# Mutating a nanobody against an HTH merR-type protein

The target is an HTH merR-type domain-containing protein from Xanthomonadaceae.

Target sequence: MKIGQLARAVGCNAQSIRHYESLGLLPPSQRTPTGHRRYGEEDLARLLRVRRARRQGLSLTEIRALLWTEAAPAGDDGQG

Starting nanobody, numbered sequentially along the chain: QVQLQESGGGSVQPGGSLTLSCAASGYISDDAVMGWFRQAPGKENEGVAAIAVFTGFTTYADSVKGRFTISRDNAKDTVYLRMNSLKPEDTAIYYCASQQYDDSIGRAVQYWGQGTQVTVSS

Folding the sequences together gives this model.
């Protein structure tokens, strides 16, 4: 998905997503041949965890630590 | 430019304890996170524990909660992993790592140690 679609799904703006990338909260995005950034479901899941942790009062540095031991957001462990 | 040096690895019997140390040299910024990853033969790399160095916030993998404790010294340039109740499945190479924002390049940078072996066997 493009950065604008990701931002809308998370409830933030594209500048926040780029800021999170610079802080190491997301891996570097893939780009199309025209230089546009692309994101997958793992990026969405990770950003939703970041937003939840921010709502709980964690700083971005504390969230960086939290993500270190995250077992596998890729999983979809969607459930349960 | 941060260099990391691990120490404290070795062999112990199941139920035993070891403490790993990781000394950092270079500039450690206020936003630094330091901690440990491990890799067992045939397995993926796993984050074990991390500490936000200046605030003391800690996190642990579920597989080690209650057995391992991460801490730091007062100078905030050395991080410790105290490992208790060790099991054969804790056998791995343990890597110290750190991550912090680097103003000169405008993004977070990650540094790695060379790794130290921990073996838990009878």
């Amino acid at each position: 998905m493009k950065i604008g679609q990701l931002a809308r799904a998370v409830g933030c703006n594209a500048q926040s997503i780029r800021h999170y990338e610079s802080l190491g909260l997301l891996p570097p995005s893939q780009r199309t041949p025209t230089g546009h950034r692309r994101y997958g479901e793992e990026d969405l899941a990770r950003l939703l965890r970041v937003r939840r942790a921010r709502r709980q009062g964690l700083s971005l540095t504390e969230i960086r630590a939290l993500l270190w031991t995250e077992a596998a957001p890729a999983g979809d462990d969607g459930q349960g | 430019q941060v260099q990391l040096q691990e120490s404290g690895g070795g062999s112990v019997q199941p139920g035993g304890s070891l403490t790993l140390s990781c000394a950092a040299s270079g500039y450690i910024s206020d936003d630094a996170v330091m901690g440990w990853f491990r890799q067992a033969p045939g397995k993926e790399n796993e984050g074990v524990a991390a500490i936000a160095v200046f605030t003391g916030f800690t996190t642990y993998a579920d597989s080690v909660k209650g057995r391992f404790t991460i801490s730091r010294d007062n100078a905030k340039d050395t991080v410790y992993l105290r490992m208790n109740s060790l099991k054969p499945e804790d056998t791995a190479i343990y890597y110290c790592a750190s991550q912090q924002y680097d103003d000169s390049i405008g993004r977070a940078v990650q540094y790695w140690g060379q790794g130290t072996q921990v073996t838990v066997s009878s």

All structures here are models, so read every effect on binding as a prediction rather than a measurement.

## Val33Ser/Gly35Ser/Ala50Tyr

In the nanobody's CDR1, Val33 rests against target Arg64, Ala65 and Trp68, and Gly35 grazes Trp68. Ala50 in CDR2 meets target Ala65 and Trp68. With all three mutated, predicted affinity is much lower, and the model cannot place the nanobody reliably. Tyrosine may crowd the space beside the target helix, though either serine could contribute.

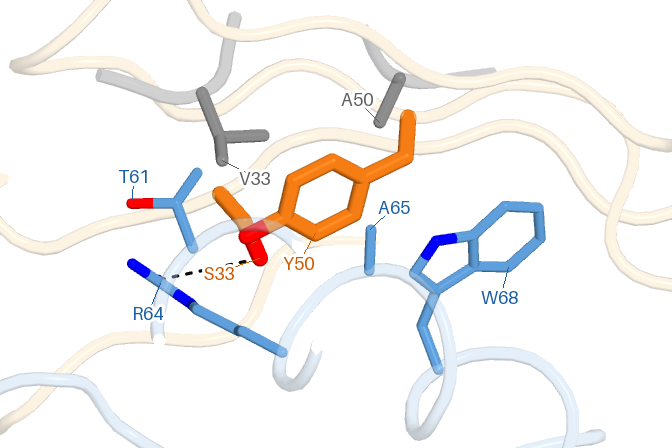
Ala50Tyr and Val33Ser near target Arg64, Ala65 and Trp68, with old side chains gray, new ones orange and target residues blue. Dashes in these pictures mark polar contacts in a single prediction; only those that persist from model to model count as bonds in the text.

## Ser98Pro

Ser98 in CDR3 only brushes target Trp68. Proline lowers predicted affinity and leaves the binding mode uncertain. It removes a backbone NH and restricts the chain, which may distort the base of CDR3.

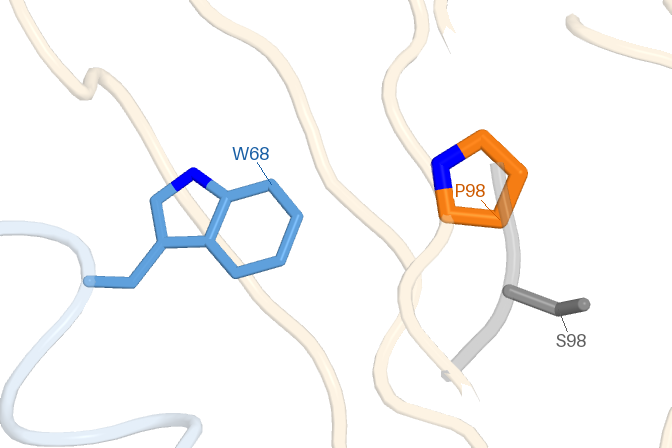
Ser98Pro beside target Trp68.

## Phe57Val/Ala108Gly

Phe57 in CDR2 lies against target Leu58, Glu62 and Ala65. Ala108 in CDR3 touches target Leu23 and forms a backbone-to-backbone hydrogen bond with target Ser22. Predicted affinity falls, and no dependable pose emerges. Both mutations remove nonpolar surface, and glycine may also loosen the loop.

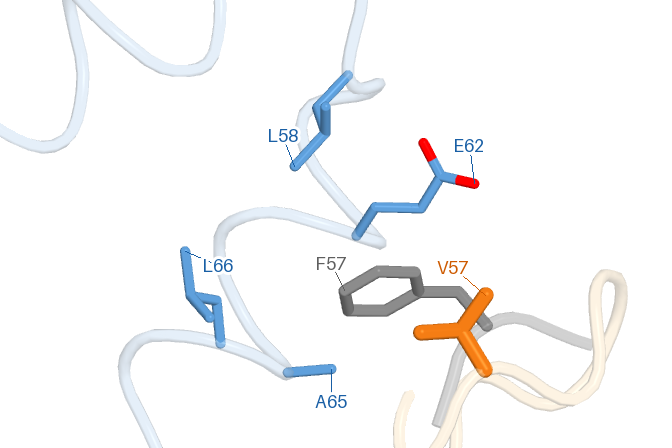
Phe57Val with target Leu58, Glu62, Ala65 and Leu66.

## Phe57Lys/Thr59Gln

This variant mutates Phe57 along with CDR2's Thr59, which touches target Leu66 and hydrogen-bonds to target Thr69 and the Ala65 backbone. Predicted affinity is far lower, with no trustworthy placement. Long, flexible polar side chains probably suit this leucine-lined surface poorly.

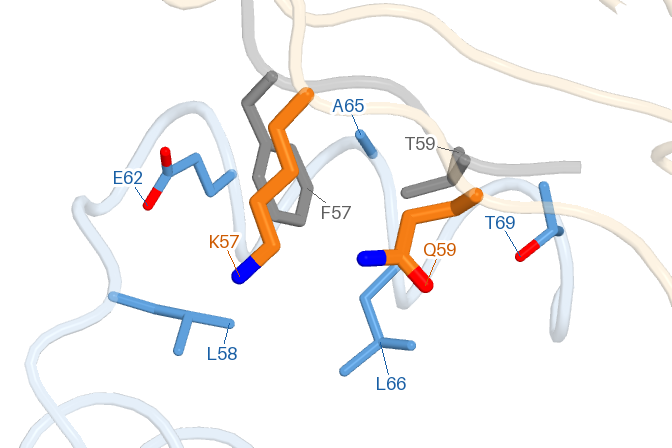
Phe57Lys and Thr59Gln near target Leu58, Glu62, Leu66 and Thr69.

## Phe57Ser/Arg107Tyr

Serine replaces the ring beside target Leu58, while tyrosine replaces CDR3's Arg107, which leans on target Ser22. The result is lower predicted affinity and an unresolved pose. Three losing variants now lack Phe57, suggesting that its ring matters, although each carries another mutation.

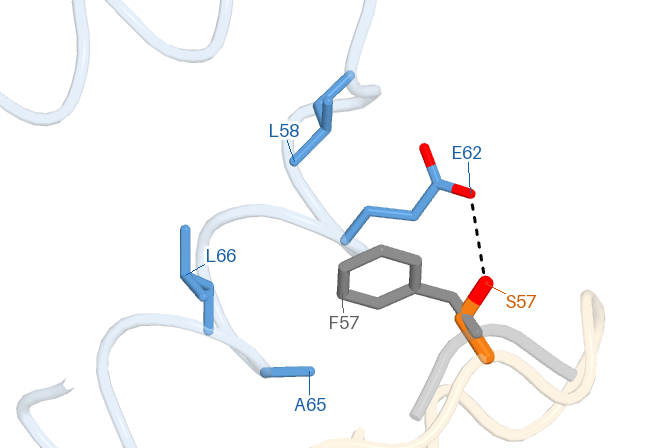
Phe57Ser with target Leu58, Glu62, Ala65 and Leu66.

## Val33Asn

Val33, the nonpolar neighbor of target Arg64, Ala65 and Trp68, now changes alone. Predicted affinity is higher, and this becomes the working design. Asn33 keeps the Ala65 and Trp68 contacts and hydrogen-bonds to the target's Thr61 backbone, while nanobody Thr55 gains a hydrogen bond to target Glu62. A compact, neutral amide likely helps by adding polar bonding while still filling the site.

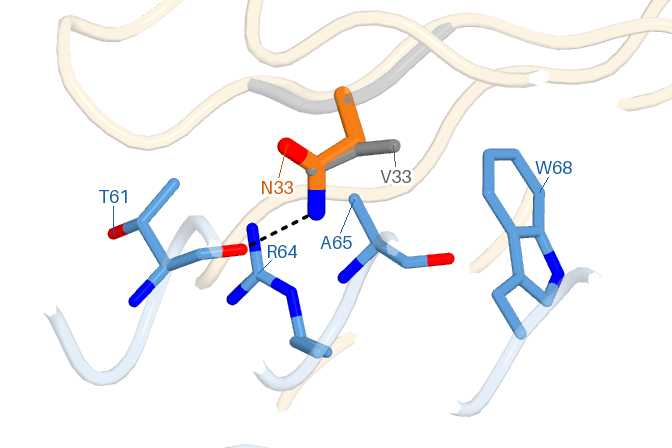
Val33Asn near target Thr61, Arg64, Ala65 and Trp68, with the old binder laid onto the new pose.

## Gln110Met

Gln110 in CDR3 makes only glancing contact with target Trp68. Predicted affinity is essentially unchanged, so the working design keeps glutamine. Met110 settles against the indole ring, and nanobody Gln99 gains a hydrogen bond to it. Added contacts evidently do not guarantee a gain.

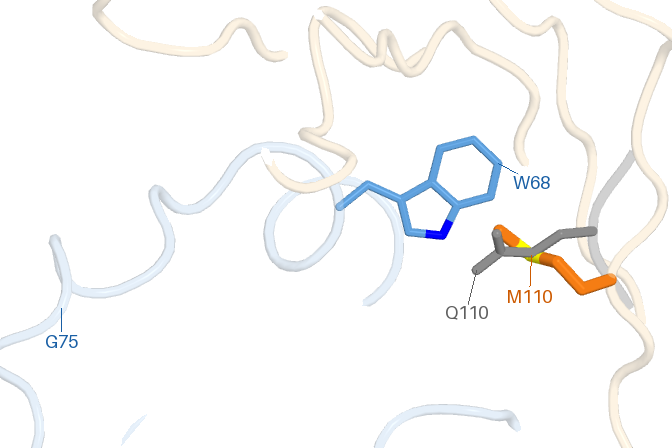
Gln110Met with target Trp68 and Gly75.

## Ala50Pro/Ala97Pro/Tyr111Trp

Ala50 touches target Ala65, CDR3's Ala97 touches target Trp68, and CDR3's Tyr111 has no lasting contact. This combination lowers predicted affinity. The prolines keep those contacts and Pro50 reaches target Thr69, but the pose shifts. Despite new bonds elsewhere, nanobody Arg107 and Ala108 lose their hold on the target's Ser22–Leu23 patch, which may explain the decline.

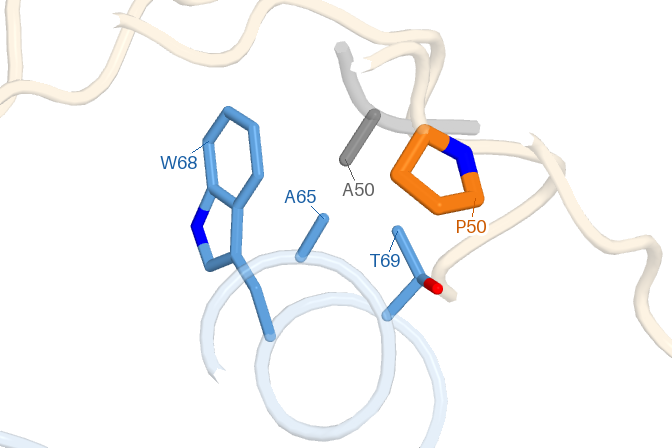
Ala50Pro near target Ala65, Trp68 and Thr69.

## Asn33Val/Arg107His

Asn33, bonded to the target's Thr61 backbone, reverts to valine, and Arg107 beside target Ser22 becomes histidine. Predicted affinity goes down. His107 still touches Ser22, whereas Val33 regains contact with target Arg64 but has no side-chain hydrogen bond. The reversion is the likelier cause, given the earlier gain from asparagine alone.

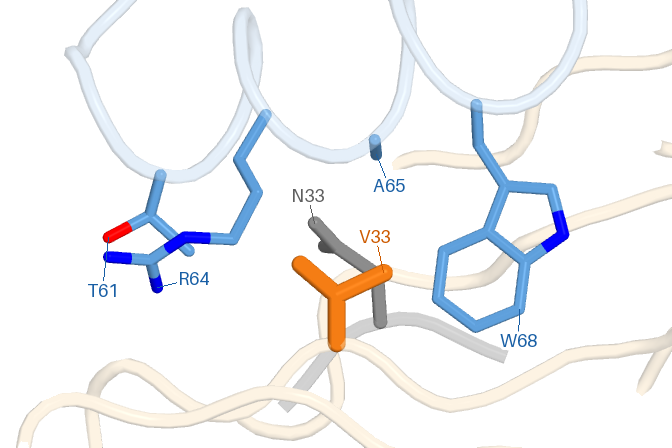
Asn33Val with target Thr61, Arg64, Ala65 and Trp68.

## Thr59Val/Arg107Ser

In the working design, Thr59 lies against target Ala65 and Leu66, and Arg107 against target Ser22. Mutating both gives lower predicted affinity. The new residues keep these partners, and the framework gains contacts with target Trp68 and Thr69. However, nanobody Thr55 loses its bond to target Glu62, a possible cost.

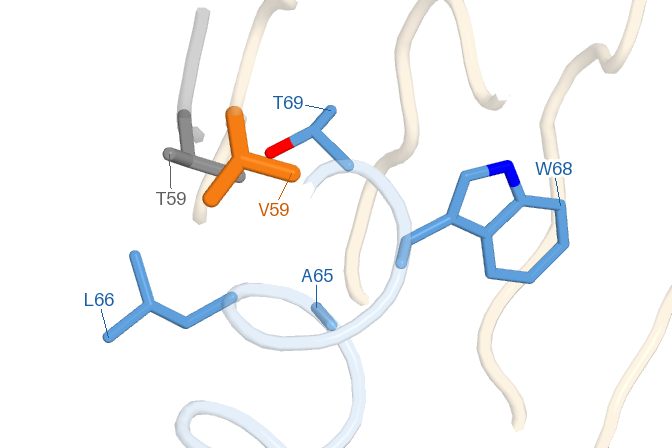
Thr59Val near target Ala65, Leu66, Trp68 and Thr69.

## Ser98Thr/Tyr111Thr

Ser98 skims target Trp68, and Tyr111 has no steady partner on the target. With threonine at both, predicted affinity drops. The contacts stay the same and offer no explanation; the shape of CDR3 may be affected.

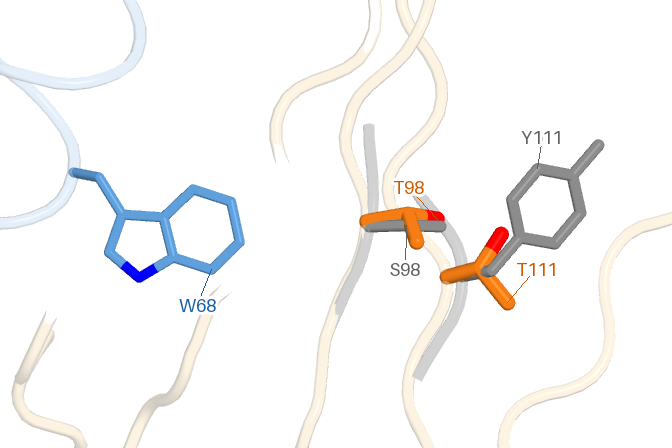
Ser98Thr and Tyr111Thr with target Trp68, the old binder laid onto the new pose.

## Asn33Asp/Gly106Ile/Ala108Gly

Asn33 bonds to the target's Thr61 backbone, CDR3's Gly106 grazes target Ser22, and Ala108 holds target Ser22 and Leu23. Predicted affinity is much lower, and no credible pose remains. Aspartate cannot donate asparagine's hydrogen bond and brings negative charge near target Glu62. Removing one glycine and adding another could also reshape CDR3.

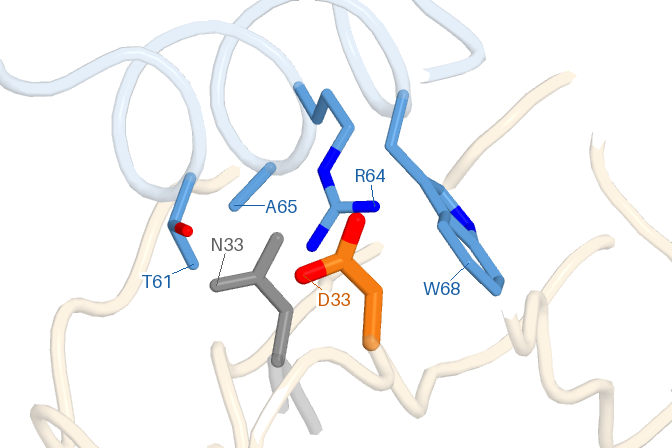
Asn33Asp near target Thr61, Arg64, Ala65 and Trp68.

## Thr59Pro/Arg107His

Thr59, against target Ala65 and Leu66, becomes proline, and Arg107, against target Ser22, becomes histidine. Predicted affinity rises, and both mutations join the working design.

Pro59 additionally reaches target Thr69, His107 keeps Ser22, and nanobody Gln99 hydrogen-bonds to target Trp68. Nanobody Asp31 loses its salt bridge to target Arg64, while Asn33 bonds to Arg64 instead of Thr61. Proline's rigid ring may fit the helix face well, though this pair cannot separate the two effects.

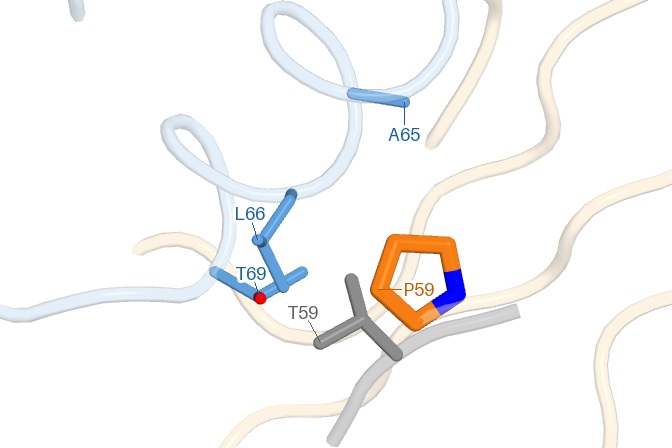
Thr59Pro with target Ala65, Leu66 and Thr69.

## Pro59Ile/Ser98Thr

Pro59 spans target Ala65, Leu66 and Thr69, while Ser98 lies at the edge of target Trp68. Here predicted affinity is far lower. Both replacements keep their partners, and nanobody Asp31 recovers its salt bridge. Yet Asn33 switches back from target Arg64 to Thr61, and nanobody Ala50 and Ala52 lose contact with the helix. Bulkier isoleucine may displace CDR2, although Ser98Thr also appeared in an earlier loss.

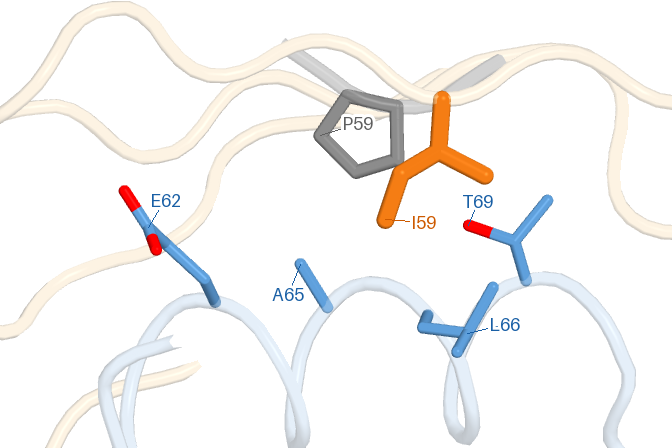
Pro59Ile near target Glu62, Ala65, Leu66 and Thr69.

## Ala52His/Phe54Gly/Gln110Met

In CDR2, Ala52 touches target Glu62 and Phe54 has no persistent contact. Gln110 brushes target Trp68. The variant has higher predicted affinity, and all three mutations are carried forward.

His52 keeps Glu62 and both contacts and hydrogen-bonds to target Thr61, which nanobody Asp31 now touches too. Met110 lies against Trp68, and Gly54 makes no steady contact. Since Gln110Met alone was neutral earlier, the CDR2 pair probably drives the gain, plausibly through histidine's longer, polar ring.

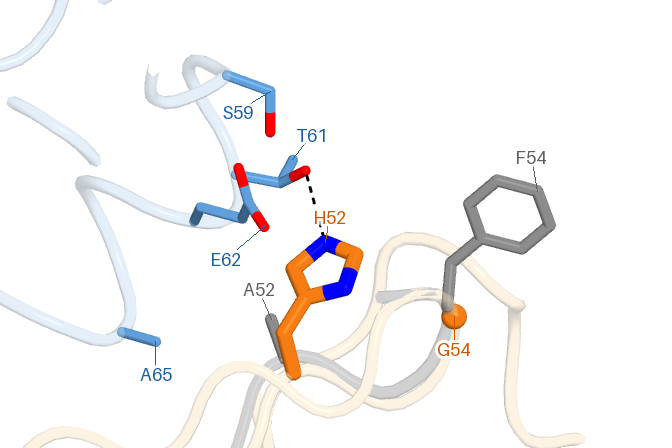
Ala52His and Phe54Gly near target Ser59, Thr61, Glu62 and Ala65.

## Asn33Val/Pro59Thr/His107Arg

Three nanobody residues revert: Asn33, bonded to target Arg64; Pro59, against target Ala65, Leu66 and Thr69; and His107, beside target Ser22. Predicted affinity falls steeply. Thr59 bonds to Thr69 and the Asp31 salt bridge returns, but Val33 offers only nonpolar contact. Nanobody His52 and Thr55 also lose their bonds to target Thr61 and Glu62, suggesting that the reverted positions help seat CDR2.

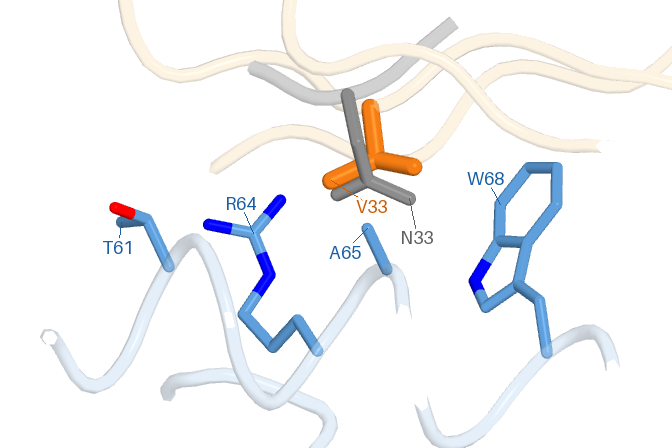
Asn33Val beside target Thr61, Arg64, Ala65 and Trp68.

## Gly35Met/Phe57Tyr

Gly35 lightly contacts target Trp68, and Phe57 now covers target Leu58, Glu62 and Leu66. Enlarging both lowers predicted affinity. Tyr57 keeps the same partners. Met35 presses on Trp68, but nanobody Asn33, Ala50 and Ala97 lose it, so methionine probably intrudes on the space the indole needs.

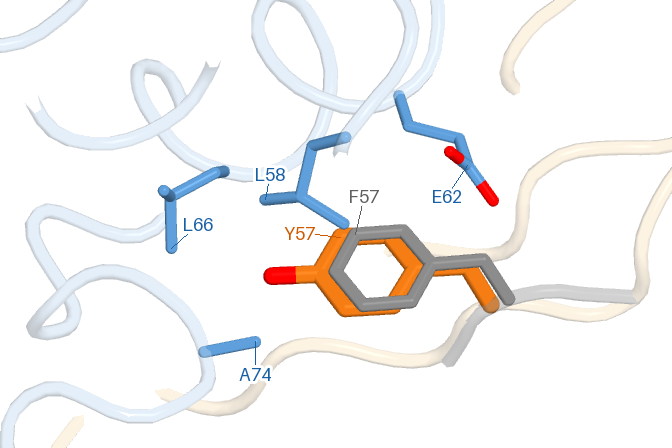
Phe57Tyr with target Leu58, Glu62, Leu66 and Ala74.

## His107Arg

His107, beside target Ser22, reverts alone. Predicted affinity holds about steady, and histidine stays. Arginine makes the same contact, which suggests that proline supplied the gain from Thr59Pro/Arg107His.

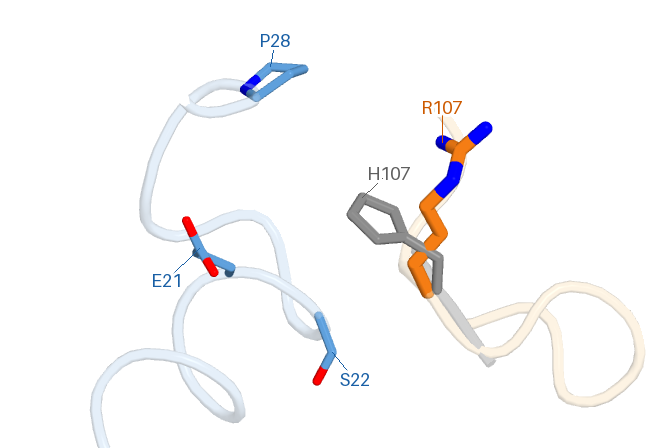
His107Arg near target Glu21, Ser22 and Pro28.

## The final design

The best design carries Val33Asn/Ala52His/Phe54Gly/Thr59Pro/Arg107His/Gln110Met. Its predicted affinity is much higher than the starting nanobody's, and its interface is modeled with moderate confidence.

Final sequence: QVQLQESGGGSVQPGGSLTLSCAASGYISDDANMGWFRQAPGKENEGVAAIHVGTGFTPYADSVKGRFTISRDNAKDTVYLRMNSLKPEDTAIYYCASQQYDDSIGHAVMYWGQGTQVTVSS

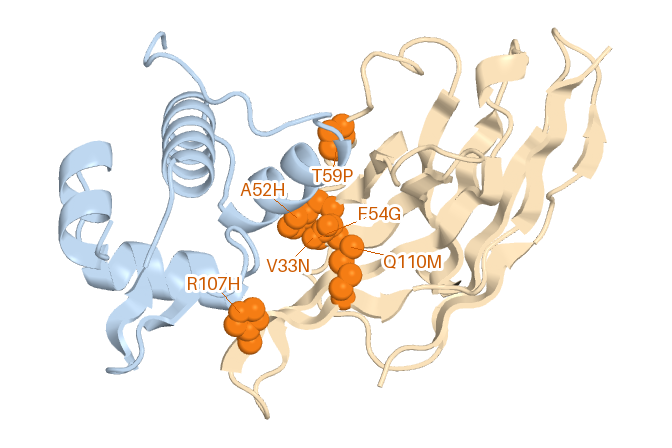
The final complex, target pale blue and binder pale orange, with side chains that differ from the start as orange spheres.

## What this target wants from a binder

The predictions favor a close fit along the target helix from Thr61 to Thr69. Its Trp68 is cradled by nanobody Asn33, Phe37, Ala50, Ala97, Gln99 and Met110, and small residues at 35 and 50 appear to leave it room.

For target Thr61, Glu62 and Arg64, the models prefer neutral hydrogen-bonding partners: Asn33, His52 and Thr55. The nanobody's Asp31 salt bridge seems dispensable. Target Leu58, Ala65 and Leu66 suit nonpolar rings, supplied by Phe57 and Pro59.

At the second patch, target Ser22 and Leu23, the predictions favor keeping nanobody Ala108 and its backbone bond, while position 107 accepts histidine or arginine.

Proline at nanobody position 98 is disfavored on its own. Bulk at 35 or 50, aspartate at 33, loss of the ring at 57, glycine at 108 and threonine at 98 also look worth avoiding, though each was tested only alongside other mutations.